Scientist: The target is a cupin domain from Actinomycetes, with this sequence: MGRRISGGNSLEIWRLRLPPNTSVEGVPHAPGTNEHLLVAAGRLTAGPTNDPRELAAGDLLAFAGDAPHTYRTTKTAADVTVVIASPVQT

The starting nanobody, numbered sequentially along its chain, is: QVQLVESGGGSAQPGGSLRLSCAVSGSISDVLALGWFRQAPGKQRELVARIRTSDGSTNYADSVKGRFTISRDNGWNTVYLQSNSLKPEDSAVYYCNVKSRLPPGGSRIHYWGQGTQVTVSS

Backbone model:
Amino acid sequence: MGRRISGGNSLEIWRLRLPPNTSVEGVPHAPGTNEHLLVAAGRLTAGPTNDPRELAAGDLLAFAGDAPHTYRTTKTAADVTVVIASPVQT
Amino acid sequence: QVQLVESGGGSAQPGGSLRLSCAVSGSISDVLALGWFRQAPGKQRELVARIRTSDGSTNYADSVKGRFTISRDNGWNTVYLQSNSLKPEDSAVYYCNVKSRLPPGGSRIHYWGQGTQVTVSS
Repeated sequence: MGRRISGGNSLEIWRLRLPPNTSVEGVPHAPGTNEHLLVAAGRLTAGPTNDPRELAAGDLLAFAGDAPHTYRTTKTAADVTVVIASPVQT
Repeated sequence: QVQLVESGGGSAQPGGSLRLSCAVSGSISDVLALGWFRQAPGKQRELVARIRTSDGSTNYADSVKGRFTISRDNGWNTVYLQSNSLKPEDSAVYYCNVKSRLPPGGSRIHYWGQGTQVTVSS
């Protein structure tokens, strides 16, 4: 995980390797948080819990990270980079 | 590499019993719970039984209370489901599940097995 503060936001960068047959319950982040998910390899379904999207290598998905969200693999593993941009509060 | 392998499924008569086993291999940090879910055709996957690693407490779906018992070995490498007094409604694919902590935002990650079929004749 790498973290940087830029332009009034805190940025967290995660590299996740999800095995096949894996699901993630994403807990909502702080209000105003945006989440970007770049698929480096494999396939997965990801996004808001009520509107997830199928993604493949090279795809980028951006969604509101302050609501329930999910990642899910089935037959193949997936290698993803997740950028979580949260507003900085004083 | 994490793997969950179920065994012990098959056919049973109403009132019969099956013992399901799940072998868990690979390194999983911060395991919170182990359990069993099931899914019948055309239905959503539902919790059957869960056991927490913190205190060993269990939770059962109402539909199986008093009939099914979850247990585990000393190393938490194997989890069992003793399924008694089986009914046709228990027919489903049964999935082993391991729940652990995922660092970003307190999220939870679920590892699933491939499933084992349980069929109770009507």

Colleague: All structures and binding effects here are computed predictions, with no experimental measurements behind them.

Scientist: What does P104->F + I109->M do in the binder's CDR3 loop?

Colleague: Predicted binding is essentially unchanged, so the starting design remains the current lead. F104 keeps the contact with target W14 and adds I84, while M109 holds target T22 but lets go of V24. Binder W112 also loses T22. Gains and losses may cancel.

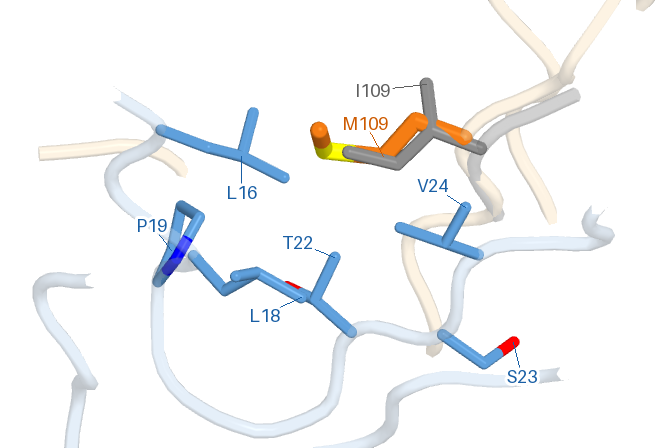
I109->M is shown near target T22 and V24, with the old side chain gray, the new one orange and target residues blue. In every panel, a dashed line is a polar contact in that particular model; the text goes by what most predictions agree on, which may be fewer bonds.

Scientist: How about S107->P + R108->A, also in CDR3?

Colleague: The modelled interaction gets much weaker. S107 hydrogen-bonds to the backbone of target V27, and R108 pairs backbone to backbone with target E25. The candidate adopts a different pose, with P107 against target W14 and I84, and A108 pairing with V27. Proline restricts the backbone and could force that shift, but the two mutations aren't separated.

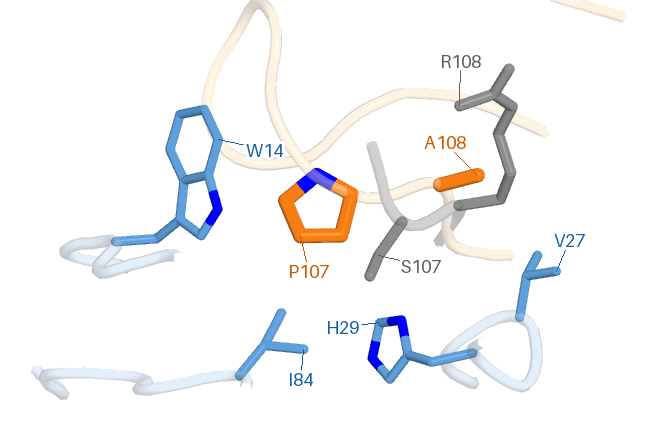
S107->P + R108->A is shown by target W14, V27 and I84, with the old binder laid onto the new pose.

Scientist: And P104->V + H110->R?

Colleague: That is predicted to impair binding severely. V104 touches target W14 just as proline does. R110 keeps the backbone bond to target S23 but loses histidine's hydrogen bond and packing with E25, and binder W112 loses target T22 and S23. A positive charge near glutamate apparently cannot replace the histidine's fit.

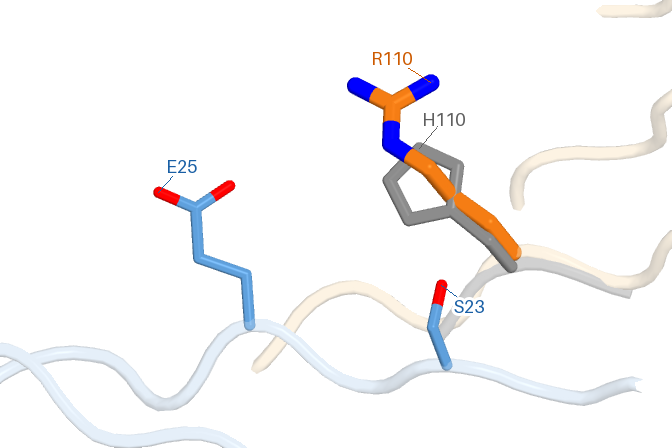
H110->R is shown with target S23 and E25.

Scientist: What happens with G106->P + R108->L?

Colleague: Modelled binding stays about level. P106 rests on target V27, which glycine only grazes. L108 preserves the backbone bond to target E25 and packs against that residue, while binder Q1 reaches target P19. These additions bring no clear benefit, so the current lead stands.

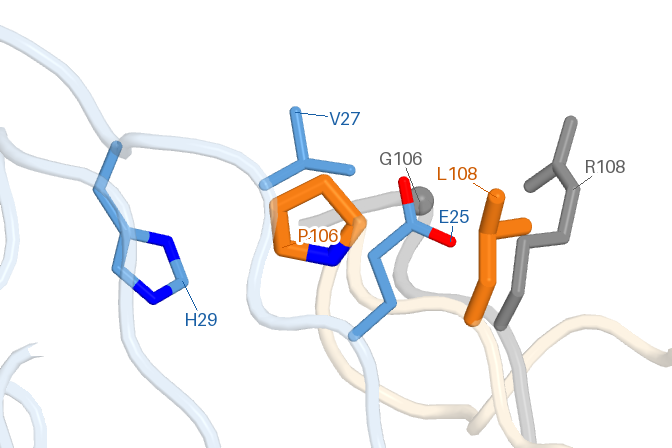
G106->P + R108->L is shown near target E25 and V27.

Scientist: What about two methionines, L102->M + G106->M?

Colleague: The prediction hardly moves. In CDR3, L102 packs against target V24, and M102 extends this to L16 and Y71. M106 leans on target V27. Perhaps the cost of ordering flexible methionines offsets the added contact.

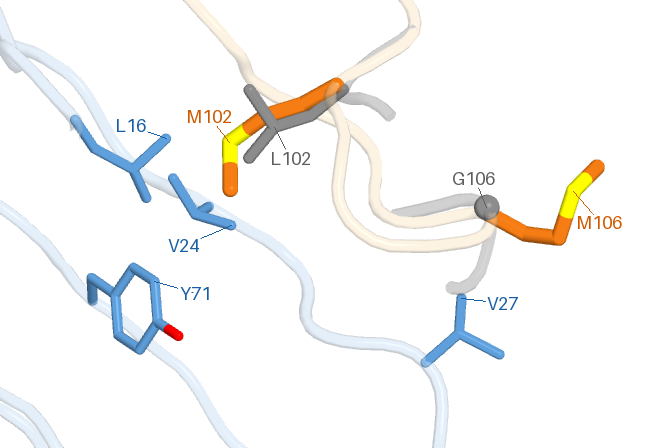
L102->M + G106->M is shown with target L16, V24, V27 and Y71.

Scientist: How does K99->Y + S107->D fare?

Colleague: It is predicted to impair binding greatly. In the current lead, CDR3's K99 just brushes target E25, and S107 bonds to the target's V27 backbone. The candidate has no reliable pose, so its contacts can't explain the result. Removing a positive charge and adding a negative one near target E25 and E35 might be unfavorable, but that is conjecture.

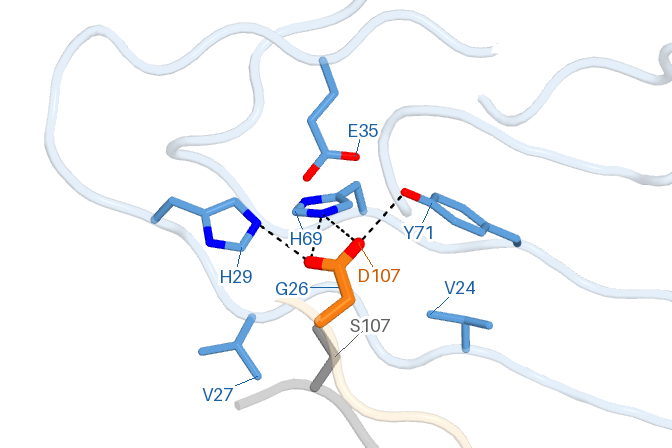
S107->D is shown near target V27, H29, E35 and H69.

Scientist: And P104->I + S107->L?

Colleague: The modelled interaction gets weaker. I104 keeps proline's contact with target W14. L107 packs on target V24 but gives up serine's hydrogen bond to V27. Leucine's side chain cannot hydrogen-bond, which may be costly in this partly polar spot.

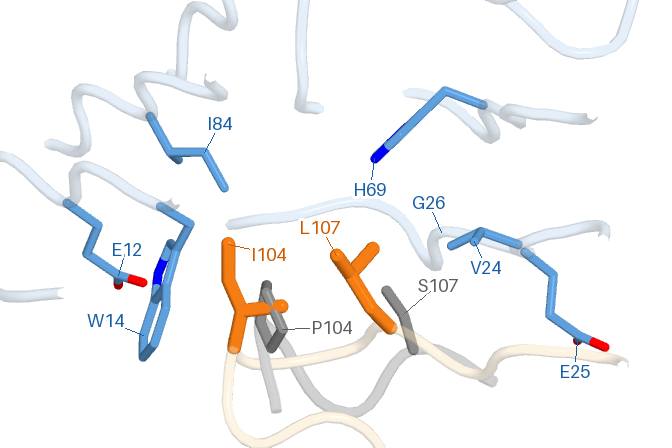
P104->I + S107->L is shown with target W14, V24 and G26.

Scientist: What does R108->Y do alone?

Colleague: It is predicted to improve binding, and this candidate becomes the current lead. The backbone bond to target E25 persists, and the tyrosine adds packing against target E25 and V27. A broad ring probably covers this surface better than flexible arginine.

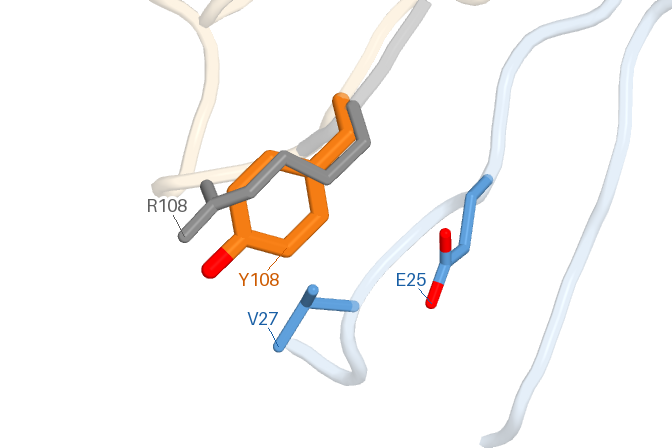
R108->Y is shown beside target E25 and V27.

Scientist: What about G105->P + S107->Y in the same loop?

Colleague: The modelled interaction gets stronger, and both mutations join the current lead. Y107 trades serine's bond to target V27 for hydrogen bonds to H29, E35 and H69, and packs among V24, G26, H29, H69, Y71 and I84. An aromatic ring with a polar tip seems well suited to this mixed pocket. P105, like glycine, only skims the target, though it may stiffen the loop, so credit can't be assigned. Binder G106 also gains a backbone bond to target V27, and W112 and G113 add bonds to target N21.

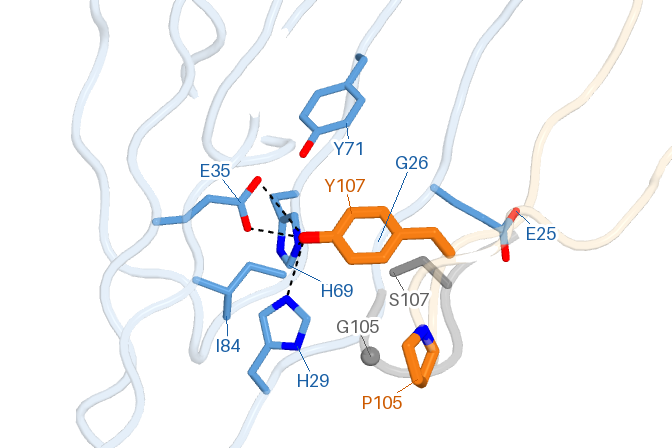
G105->P + S107->Y is shown with target H29, E35, H69 and Y71.

Scientist: Does I28->L, over in CDR1, change anything?

Colleague: Predicted binding is about the same, and the mutation isn't kept. Neither side chain makes lasting contact with the target, which probably explains the indifference.

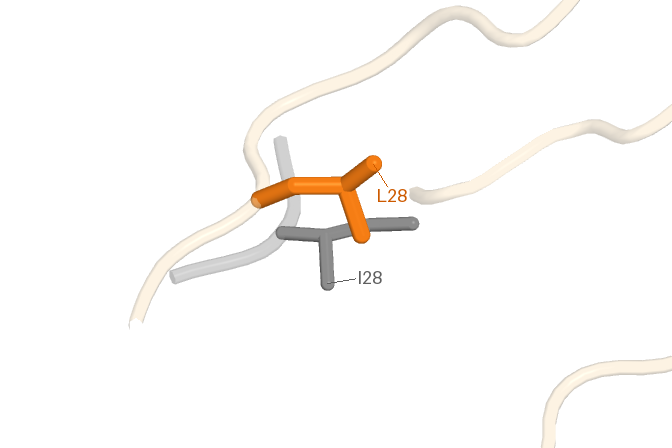
I28->L is shown with no target residue close enough to draw.

Scientist: How about H110->Q + Y111->H in CDR3?

Colleague: Modelled binding weakens sharply. Q110 retains the backbone bond to target S23 but loses the hydrogen bond to E25, as arginine does. Y111 packs on target P19 and T22, whereas H111 reaches only P19, and binder W112 loses T22 too. Either mutation could be responsible.

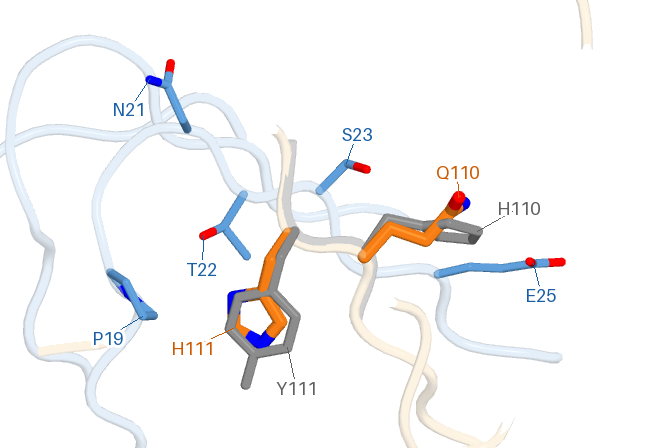
H110->Q + Y111->H is shown with target P19, T22, S23 and E25.

Scientist: And L102->F + P104->I?

Colleague: This pair is predicted to improve binding, and it becomes the current lead. F102 spreads from target V24 onto L16, L18 and Y71, while I104 adds I84 to proline's contacts with W14 and L16. Binder P103 and P105 gain packing on target L16 and W14, respectively. Larger nonpolar side chains plausibly fill this hydrophobic strand surface better. That seems to outweigh some losses, including binder G106's bond to target V27 and Y108's packing on target E25.

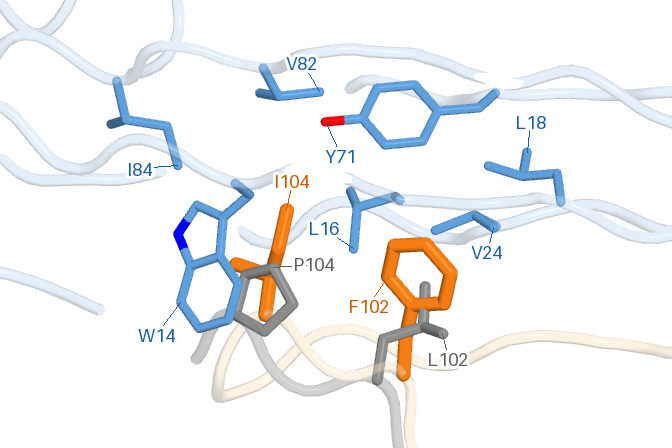
L102->F + P104->I is shown against target W14, L16, L18, V24, Y71 and I84.

Scientist: What does I104->M do?

Colleague: The modelled interaction gets weaker, so isoleucine stays. M104 still touches target W14 and L16 but misses I84. Binder F102 loses target Y71 and P103 loses W14, although the G106 bond and Y108 packing return. Isoleucine's branched shape seems to seat this cluster better than methionine's flexible chain.

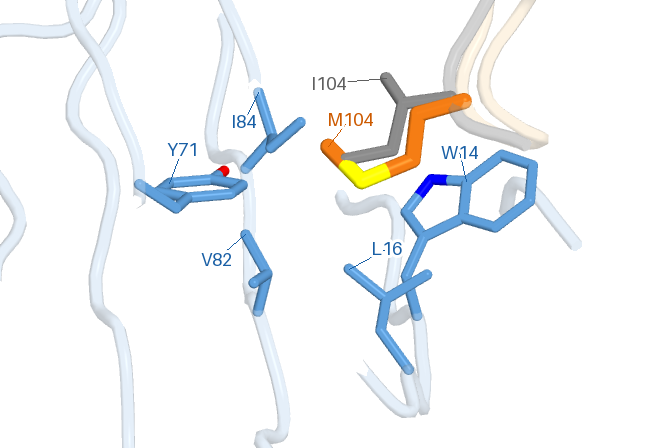
I104->M is shown near target W14, L16 and I84.

Scientist: What about F102->L + P103->D?

Colleague: It is predicted to impair binding. L102 keeps target L16 and V24 but not L18 or Y71. P103 packs on target W14 and L16, whereas D103 scarcely meets W14, and binder I104 loses target L16 and I84. A new salt bridge from binder K99 to target E25 doesn't compensate. Both the smaller side chain and the charge probably suit this nonpolar patch poorly.

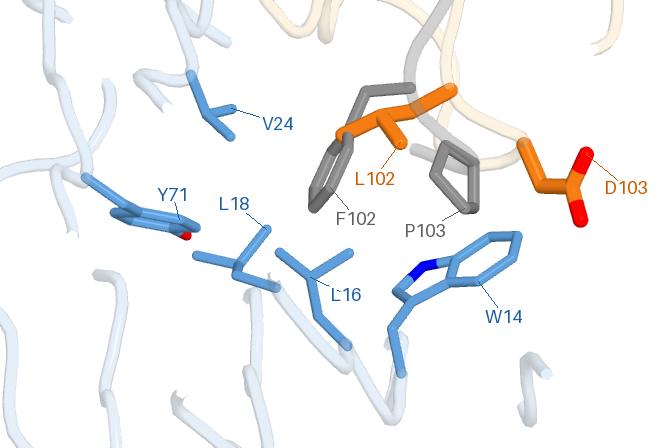
F102->L + P103->D is shown with target W14, L16, L18, V24 and Y71.

Scientist: How does Y111->M fare?

Colleague: The modelled interaction gets far weaker. Y111 lies against target T22, while M111 touches P19 instead. Histidine here also misses T22, suggesting that tyrosine's placement matters, though so small a contact change doesn't fully explain the drop.

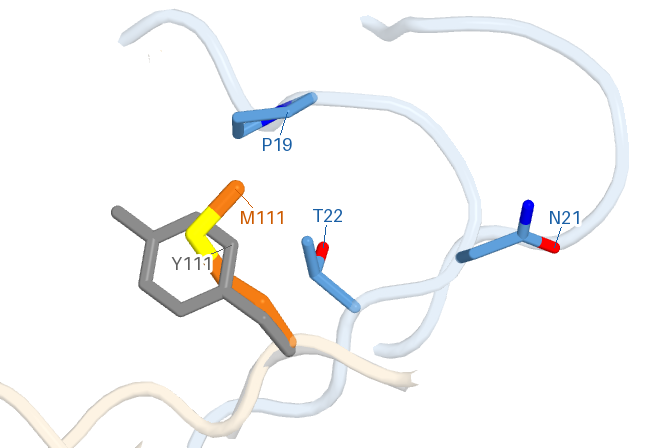
Y111->M is shown beside target P19 and T22.

Scientist: And F102->V + I109->L?

Colleague: Predicted binding falls steeply. V102 has no stable target contact, giving up L16, L18, V24 and Y71, presumably because it is too short. L109 keeps target T22 but loses V24. Binder P103 and I104 also lose target L16 and I84, respectively. Methionine at 109 misses V24 too, in a candidate that holds level, so I suspect position 102 more.

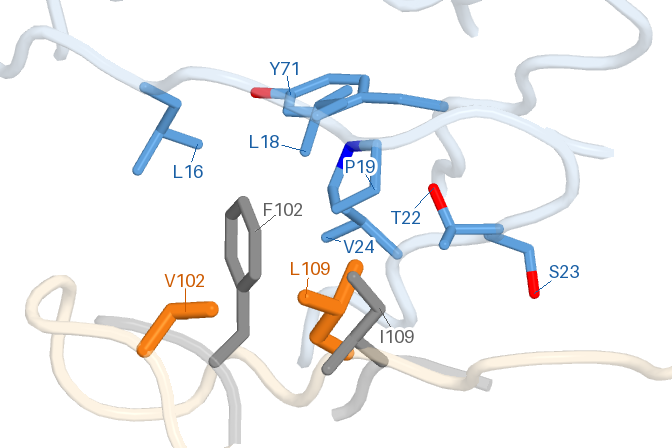
F102->V + I109->L is shown with target L16, L18, T22, V24 and Y71.

Scientist: What happens with Y108->N + I109->Y?

Colleague: That is predicted to impair binding heavily. N108 loses the backbone bond to target E25, and Y109 keeps target V24 but loses T22. Binder H110 loses its hydrogen bond and packing with E25, and Y107 loses target V27. The mutations may lift this stretch away from the target's strand, so neither is kept.

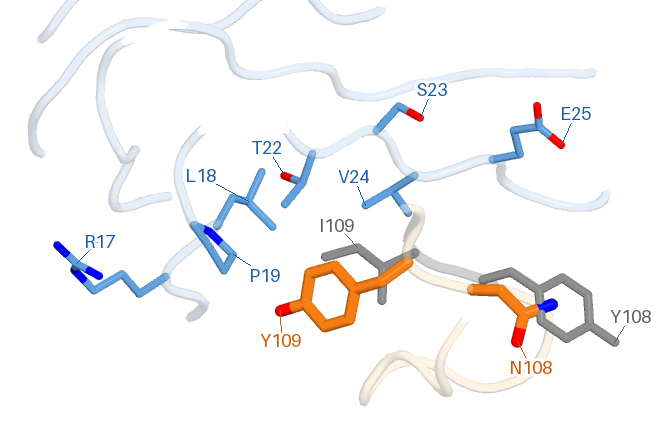
Y108->N + I109->Y is shown along target T22, S23, V24 and E25.

Scientist: Which design comes out best overall?

Colleague: The one carrying L102->F + P104->I + G105->P + S107->Y + R108->Y. It has a confidently modelled interface and is predicted to bind far better than the start: QVQLVESGGGSAQPGGSLRLSCAVSGSISDVLALGWFRQAPGKQRELVARIRTSDGSTNYADSVKGRFTISRDNGWNTVYLQSNSLKPEDSAVYYCNVKSRFPIPGYYIHYWGQGTQVTVSS

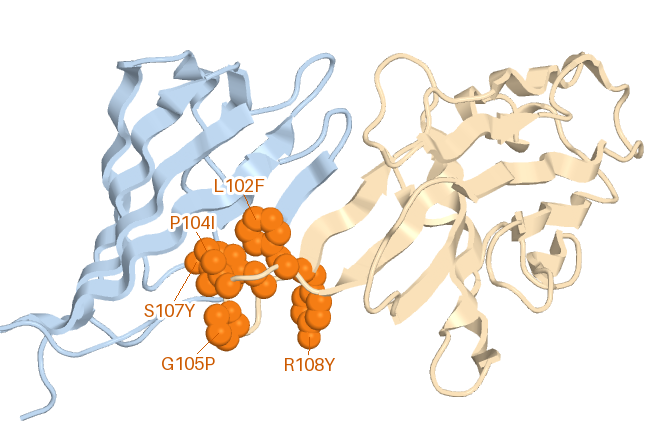
The whole final complex is shown with the target pale blue, the binder pale orange and the side chains that differ from the start as orange spheres.

Scientist: So what does this target want from a binder?

Colleague: The predictions favor a CDR3 that combines hydrophobic packing with backbone pairing. Binder F102, P103, I104 and P105 cover the nonpolar surface of target W14, L16, L18, V24, Y71 and I84, with a large ring favored at 102 and branched isoleucine at 104. Position 107 favors tyrosine, which both packs and hydrogen-bonds to target H29, E35 and H69.

The backbones of binder Y108, H110 and framework W112 pair with target E25, S23 and N21, respectively. Along that stretch, the predictions favor tyrosine at 108, isoleucine at 109 spanning target T22 and V24, histidine at 110 bonding to E25, and tyrosine at 111 against T22.

They argue against methionine at 104 or 111. Less certainly, because those mutations come in pairs, they also argue against a small residue at 102, aspartate at 103 or 107, proline or leucine at 107, replacing H110, and anything that disturbs the backbone pairing.